# Fitting an antibody to a helix-turn-helix regulator

How does an antibody grip a surface that mixes hydrophobic helix faces, charged side chains and exposed loop backbone? It must cover the nonpolar patches while finding partners for the polar groups it takes away from water. This site, on a helix-turn-helix transcriptional regulator from Gammaproteobacteria, poses that problem.

Target sequence: MSNLQQPTLAVDRIISRAEFRSLTGISRTTEWRLSQKGLLPDCVIIDNVNLGYRESSYGIWLDKNSFAA

Starting antibody Fv: VH: QVQLVQSGAEVKKPGASVKVSCKASGYTFRYYGIHWVRQAPGQGLEWMGRIYPLGGRIKYAPRLQDRVTMTRDTSTSTVYMELSSLRSEDTAVYYCARLPNIKEDYWGQGTTVTVSS VL: DVVMTQSPLSLPVTLGQPASISCKSSQSLLNLFGEMALNWFQQRPGQSPRRLIYWASNRASGVPDRFSGSGSGTDFTLKISRVEAEDVGVYYCMQSVQLPLTFGQGTRLEIK

The two are predicted to dock like this:
Amino acid sequence: MSNLQQPTLAVDRIISRAEFRSLTGISRTTEWRLSQKGLLPDCVIIDNVNLGYRESSYGIWLDKNSFAA
Amino acid sequence: QVQLVQSGAEVKKPGASVKVSCKASGYTFRYYGIHWVRQAPGQGLEWMGRIYPLGGRIKYAPRLQDRVTMTRDTSTSTVYMELSSLRSEDTAVYYCARLPNIKEDYWGQGTTVTVSS
Amino acid sequence: DVVMTQSPLSLPVTLGQPASISCKSSQSLLNLFGEMALNWFQQRPGQSPRRLIYWASNRASGVPDRFSGSGSGTDFTLKISRVEAEDVGVYYCMQSVQLPLTFGQGTRLEIK
Repeated sequence: MSNLQQPTLAVDRIISRAEFRSLTGISRTTEWRLSQKGLLPDCVIIDNVNLGYRESSYGIWLDKNSFAA
Repeated sequence: QVQLVQSGAEVKKPGASVKVSCKASGYTFRYYGIHWVRQAPGQGLEWMGRIYPLGGRIKYAPRLQDRVTMTRDTSTSTVYMELSSLRSEDTAVYYCARLPNIKEDYWGQGTTVTVSS
Repeated sequence: DVVMTQSPLSLPVTLGQPASISCKSSQSLLNLFGEMALNWFQQRPGQSPRRLIYWASNRASGVPDRFSGSGSGTDFTLKISRVEAEDVGVYYCMQSVQLPLTFGQGTRLEIK
């Protein structure tokens, strides 16, 4: 028992919408426009609330887009 | 308080390799790509490639892809750029830069690499 | 590769006067987001570059409002409304619409 740990949660961390804007530098208005065009990372919705973006989806999104990122 | 601190100047002979380090601090390392850009004396800027620490995703400039290798060490928040088979035209200042925030960028101080016989 | 061409390559300017730098690309810089993926960088003597303008016309954080960018498609301009002594350096445009990222040749701004 001494070496057992609780299982590490393998679920992606959620990047909040505010954190996403901070990471990318885009404005709230730009985020909204991209949302309308389906050009944002996959989001997480719980109880009709958009909690933000999965970390794995953010990484894929950055790699596909030609931001100077 | 974001900082990128690069390793010191290098003097190399043709045919050798050089490995430049870029240690990041002041931000969450895994969320931002690091680009490498070089500048030969009196010349403009040339993009060499970028690495995303998250997942180790790499893109190289096609002109350099046969000679450049980029790696990272997440435990030390450090990225590395290695350029092999050095030539005199590789003499340059080599910069690392964090560019994913389009409103903000942070650059290392530059590393002078001199290739001479 | 997208070729970026700047003019002039040398730009002597009197303090307090405006300056204008042109950048032309070999293809449209319109990206998938509907933005012009054109950036301007400043490199002061002995220093690392810093971003001035992103998406053709937006000032980066901490950049004075005397710097402005304009243009679309393949033709872009950086303007400095009133040149100050601290503006001496080399200015580069860079496209970020596709890899590899490519820079213009640079425009050296000097006080005459």

All structures and binding outcomes here are computed predictions, not laboratory measurements. H: and L: mark the antibody's heavy and light chains, and target residues have no prefix. Numbering is sequential along each chain.

## H:Y31Q and H:L99F

Compared with the start, H:Y31Q with H:L99F is expected to reduce affinity. In CDR-H1, H:Y31 hydrogen-bonds to R13 and E55 and lies against I15 and L23, whereas H:L99 in CDR-H3 only grazes A68 and A69. The mutant cannot be placed reliably, so the lost aromatic ring is only a possible cause.

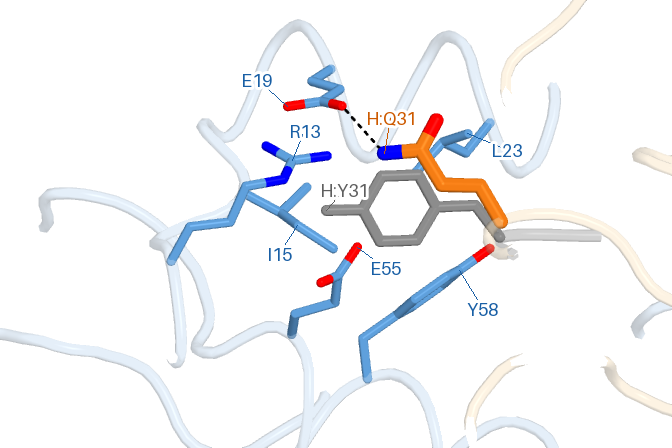
H:Y31Q near R13, L23 and E55, with the old side chain gray, the new one orange and target residues blue. Here and below, any dashes link polar atoms that lie close in one sampled model; the description keeps to bonds found in a majority of the models.

## H:G33A and L:F33T

Predicted binding is greatly reduced by H:G33A with L:F33T. H:G33 has no stable contact, but L:F33 in CDR-L1 nestles against L34, W61 and F67. Threonine is probably too small and polar for this patch, although there is no dependable model of the mutant complex.

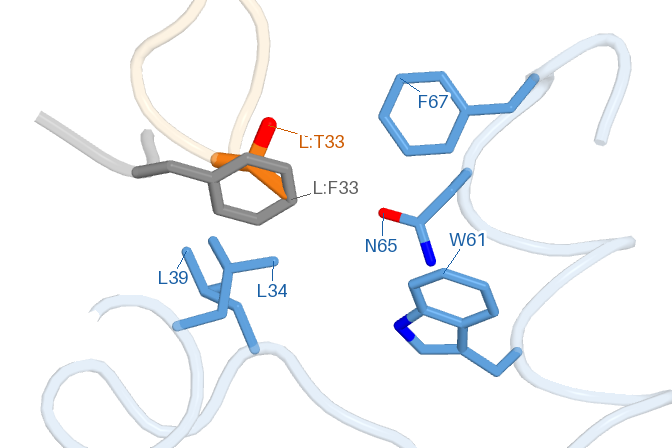
L:F33T beside L34, W61 and F67.

## H:P100Y and H:I102Q

The CDR-H3 mutations H:P100Y and H:I102Q leave predicted binding essentially unchanged. Tyrosine reaches T24 and F67 through A69, where proline only brushed A68. However, the backbone hydrogen bond from H:102 to T24 disappears, as does L:W55's packing against F67. Gains and losses may cancel, and the starting design stays.

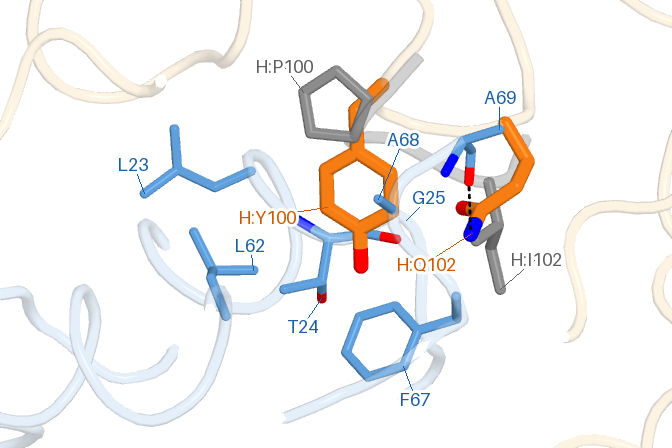
H:P100Y and H:I102Q among T24, G25, F67 and A68.

## H:G33L and H:Y52L

Together, H:G33L and H:Y52L are expected to enhance affinity greatly. H:L33 reaches L62, which glycine could not, and H:L52 in CDR-H2 touches G59 and L62 instead of L62 and D63. Nearby, H:R50 trades its D63 salt bridge for a hydrogen bond to the N65 backbone. The leucines plausibly bury L62 more snugly. This becomes the best design so far.

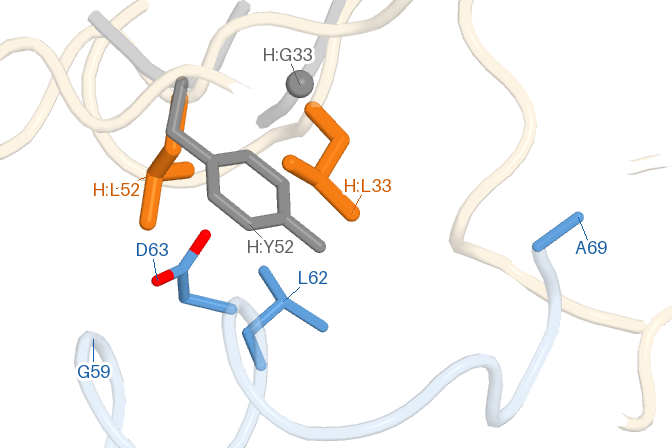
H:Y52L and H:G33L around G59, L62 and D63.

## H:L52W, H:K59S and L:L101D

The combination of H:L52W, H:K59S and L:L101D is computed to be strongly unfavorable. Beforehand, H:L52 meets G59 and L62, H:K59 skims D63, and L:L101 in CDR-L3 rests on A69. No trustworthy structure emerges, but tryptophan may crowd the helix, and aspartate may put charge where a nonpolar group belongs.

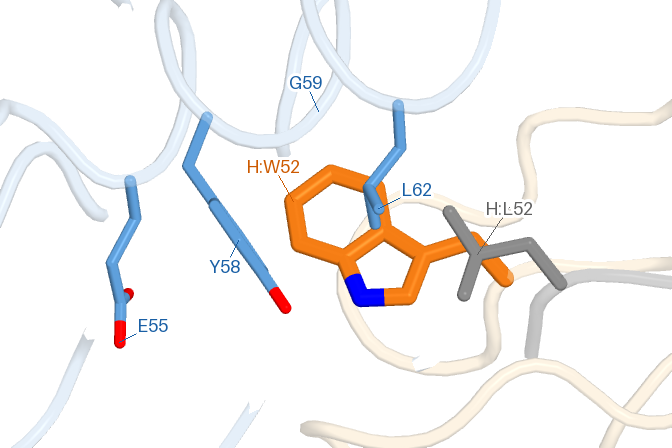
H:L52W facing Y58, G59 and L62.

## H:R57Y and H:P100D

With H:R57Y and H:P100D, predicted binding is improved. H:57 gives up a D63 salt bridge and its I60 contact to lie against G59 and D63; a flat ring may suit the helix surface that glycine leaves open. Aspartate, like proline, hardly engages the target, while L:W55 gains a hydrogen bond to the F67 backbone. Both mutations are carried forward.

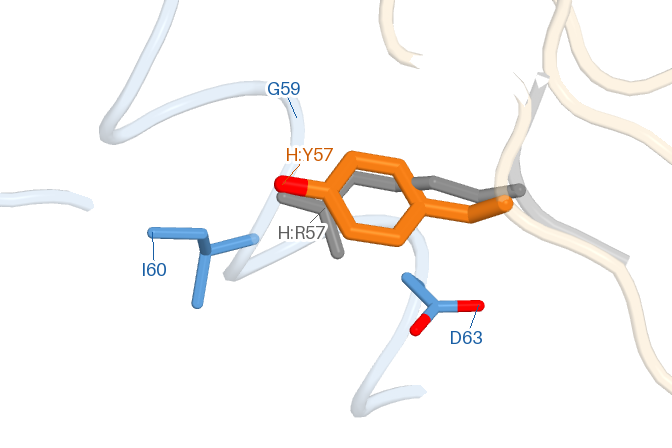
H:R57Y alongside G59, I60 and D63.

## H:Y31F, H:L54F and L:W55Q

A mutant carrying H:Y31F, H:L54F and L:W55Q has sharply reduced predicted binding. H:F31 keeps the packing but, lacking a hydroxyl, loses the hydrogen bonds to R13 and E55. L:Q55 in CDR-L2 nearly lets go of F67. These losses probably outweigh any benefit from H:F54 reaching S56.

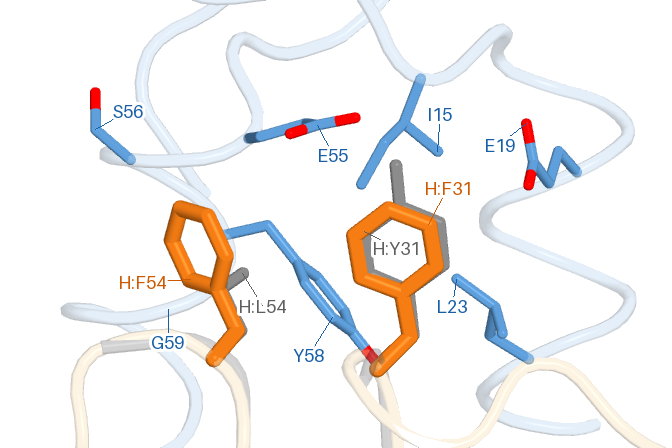
H:Y31F and H:L54F near L23, E55, S56 and Y58.

## H:L33A and H:Y57R

Pairing H:L33A with H:Y57R is computed to be unfavorable. Alanine falls short of L62, while arginine still touches G59 and D63. H:I102 also slips away from F67 and A68. This fits a need for hydrophobic reach at H:33, though the arginine may share the responsibility.

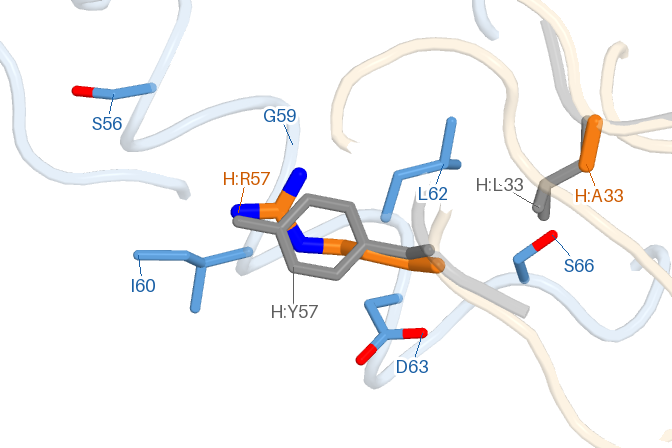
H:Y57R and H:L33A with G59, L62 and D63.

## H:N101T and L:F33Y

H:N101T with L:F33Y is expected to reduce affinity. Asparagine hydrogen-bonds to the backbone of S22 and L23; the shorter threonine does not, and neighboring H:I102 loses its bond to T24. L:Y33 retains L34, L39 and F67 but loses W61 and N65, suggesting that a hydroxyl fits this patch poorly.

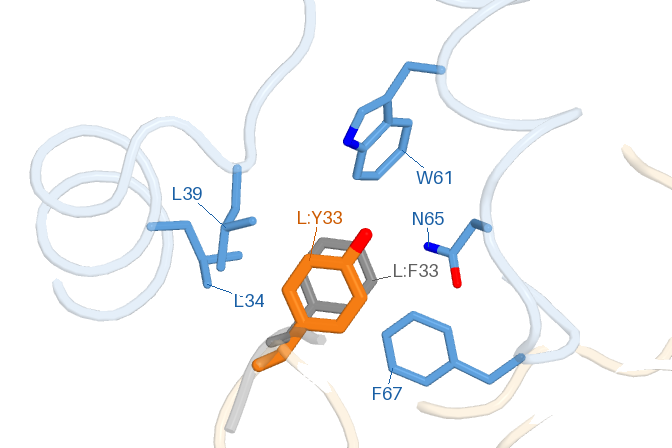
L:F33Y among L34, L39, W61 and F67.

## H:Y31K and L:N39W

Predicted binding is much reduced by H:Y31K and L:N39W. Lysine forms salt bridges with E19 and E55 but gives up the R13 hydrogen bond and the packing against I15 and Y58. H:L33 also leaves L62. The bulky L:W39 scarcely reaches the target and might disturb the antibody itself. The new charge pairs apparently cannot compensate.

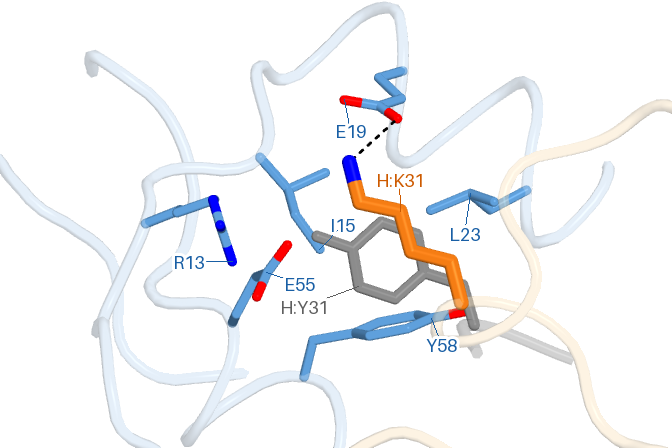
H:Y31K near R13, E19 and E55.

## H:D100T, L:L32K and L:E35F

Introducing H:D100T, L:L32K and L:E35F is computed to be favorable. H:T100 joins the packing around L62, and L:K32 hydrogen-bonds to N65, both replacing marginal contacts. L:35 exchanges a salt bridge with R33 for contact with L34. Wider hydrophobic coverage may explain the gain, despite L:W55 losing its hydrogen bond. All three enter the best design so far.

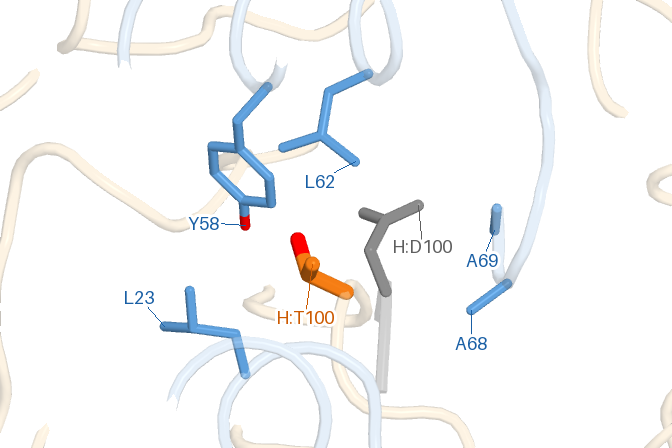
H:D100T beside L23, L62 and A69.

## H:L54R and H:N101L

H:L54R plus H:N101L is expected to reduce affinity substantially. Arginine turns a packing contact with E55 into salt bridges with D12 and E55. Leucine touches T24, F67 and A69 but cannot replace asparagine's hydrogen bond to the S22 backbone. That loss, along with H:L33 leaving L62, may be what costs most.

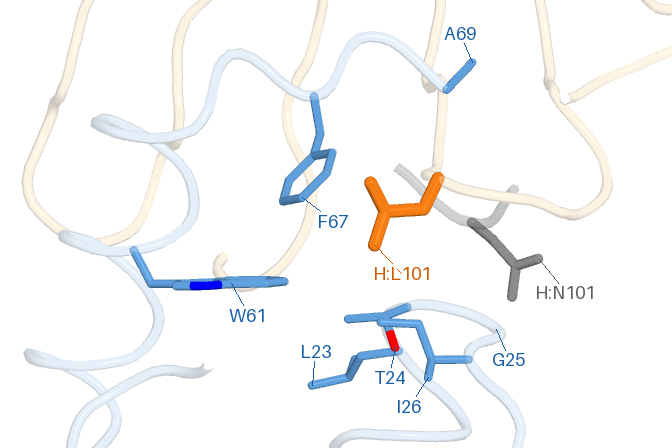
H:N101L among T24, F67 and A69.

## H:R50K and L:S96F

Predicted binding is about the same with H:R50K and L:S96F. Lysine loses the hydrogen bonds that arginine's broad guanidinium group makes to the backbone of L62, D63, N65 and A69. Phenylalanine spreads across S66 through A69, where serine met only A69, and may repay the loss. Neither mutation is kept.

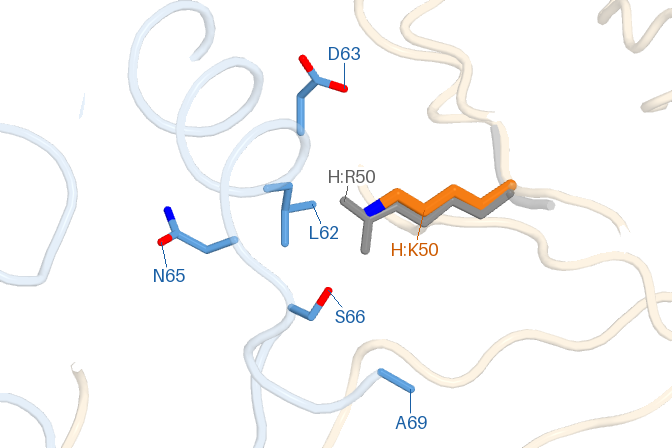
H:R50K facing L62, D63, N65 and A69.

## H:T100V, H:K103S and L:W55I

Combining H:T100V, H:K103S and L:W55I reduces predicted binding. Valine contacts T24 instead of L62, serine no longer reaches G25, and isoleucine loses tryptophan's hold on F67. Each position gives up a partner, so any could contribute.

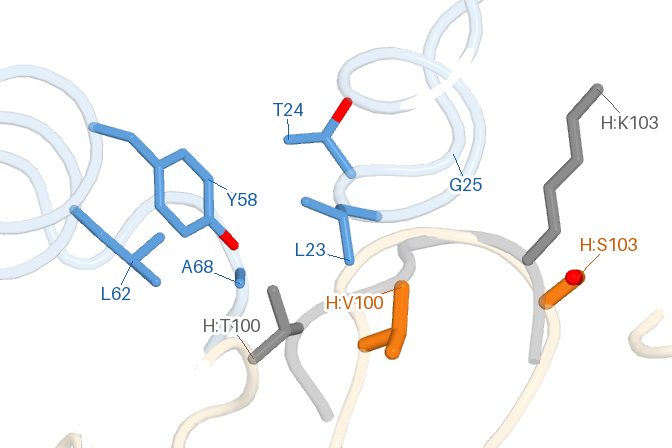
H:T100V and H:K103S near T24, G25 and L62.

## H:H35T, H:I102H and L:S96Y

H:H35T, H:I102H and L:S96Y together are computed to be roughly neutral. Threonine preserves the hydrogen bond to A69, histidine keeps the T24 backbone pairing and adds bonds to T24 and F67, and tyrosine covers F67 through A69. Perhaps offsetting this, H:R50 loses its bond to N65, L:R51 loses its bond to A68, and L:W55 moves off F67. These mutations are not retained.

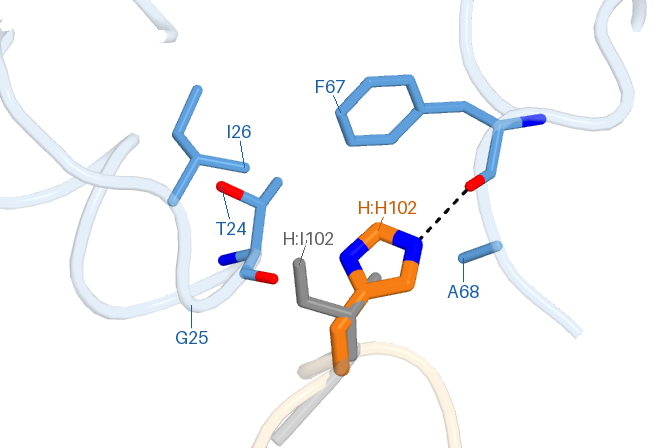
H:I102H beside T24, G25 and F67.

## What this target wants from a binder

The best design overall carries H:G33L, H:Y52L, H:R57Y, H:P100T, L:L32K and L:E35F, and its predicted binding is greatly improved over the start.

Final sequence: VH: QVQLVQSGAEVKKPGASVKVSCKASGYTFRYYLIHWVRQAPGQGLEWMGRILPLGGYIKYAPRLQDRVTMTRDTSTSTVYMELSSLRSEDTAVYYCARLTNIKEDYWGQGTTVTVSS VL: DVVMTQSPLSLPVTLGQPASISCKSSQSLLNKFGFMALNWFQQRPGQSPRRLIYWASNRASGVPDRFSGSGSGTDFTLKISRVEAEDVGVYYCMQSVQLPLTFGQGTRLEIK

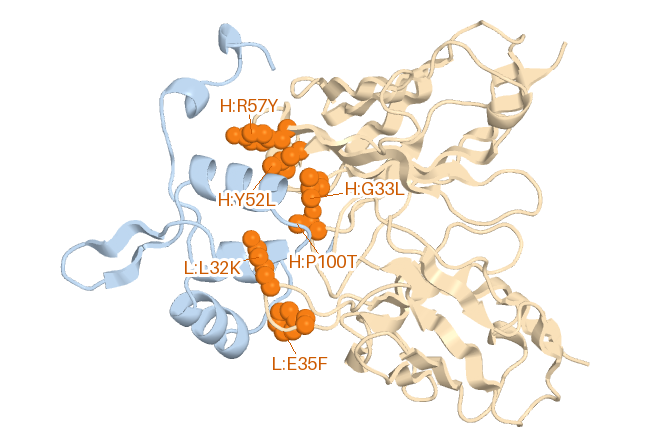
The final complex, with the target pale blue, the antibody pale orange and side chains that differ from the start as orange spheres.

Every mutant combines mutations, so preferences at single positions are inferences. The predictions favor hydrophobic coverage: leucines at H:33 and H:52 and threonine at H:100 around L62, tyrosine at H:57 over G59, and the aromatic rings of L:F33, L:F35 and L:W55 across the patch formed by L34, W61 and F67.

They also favor well-placed polar groups. H:Y31 combines ring packing with hydrogen bonds to R13 and E55, H:N101 offers an amide to the S22 backbone, and L:K32 reaches N65. H:35, H:50, H:102 and L:96 appear more tolerant, at least in the combinations tried.

The predictions argue against replacing H:Y31, H:N101, L:F33 or L:W55, shortening H:L33 and, less certainly, placing tryptophan at H:52 or aspartate at L:101. They give no support to adding salt bridges at the expense of packing and existing hydrogen bonds.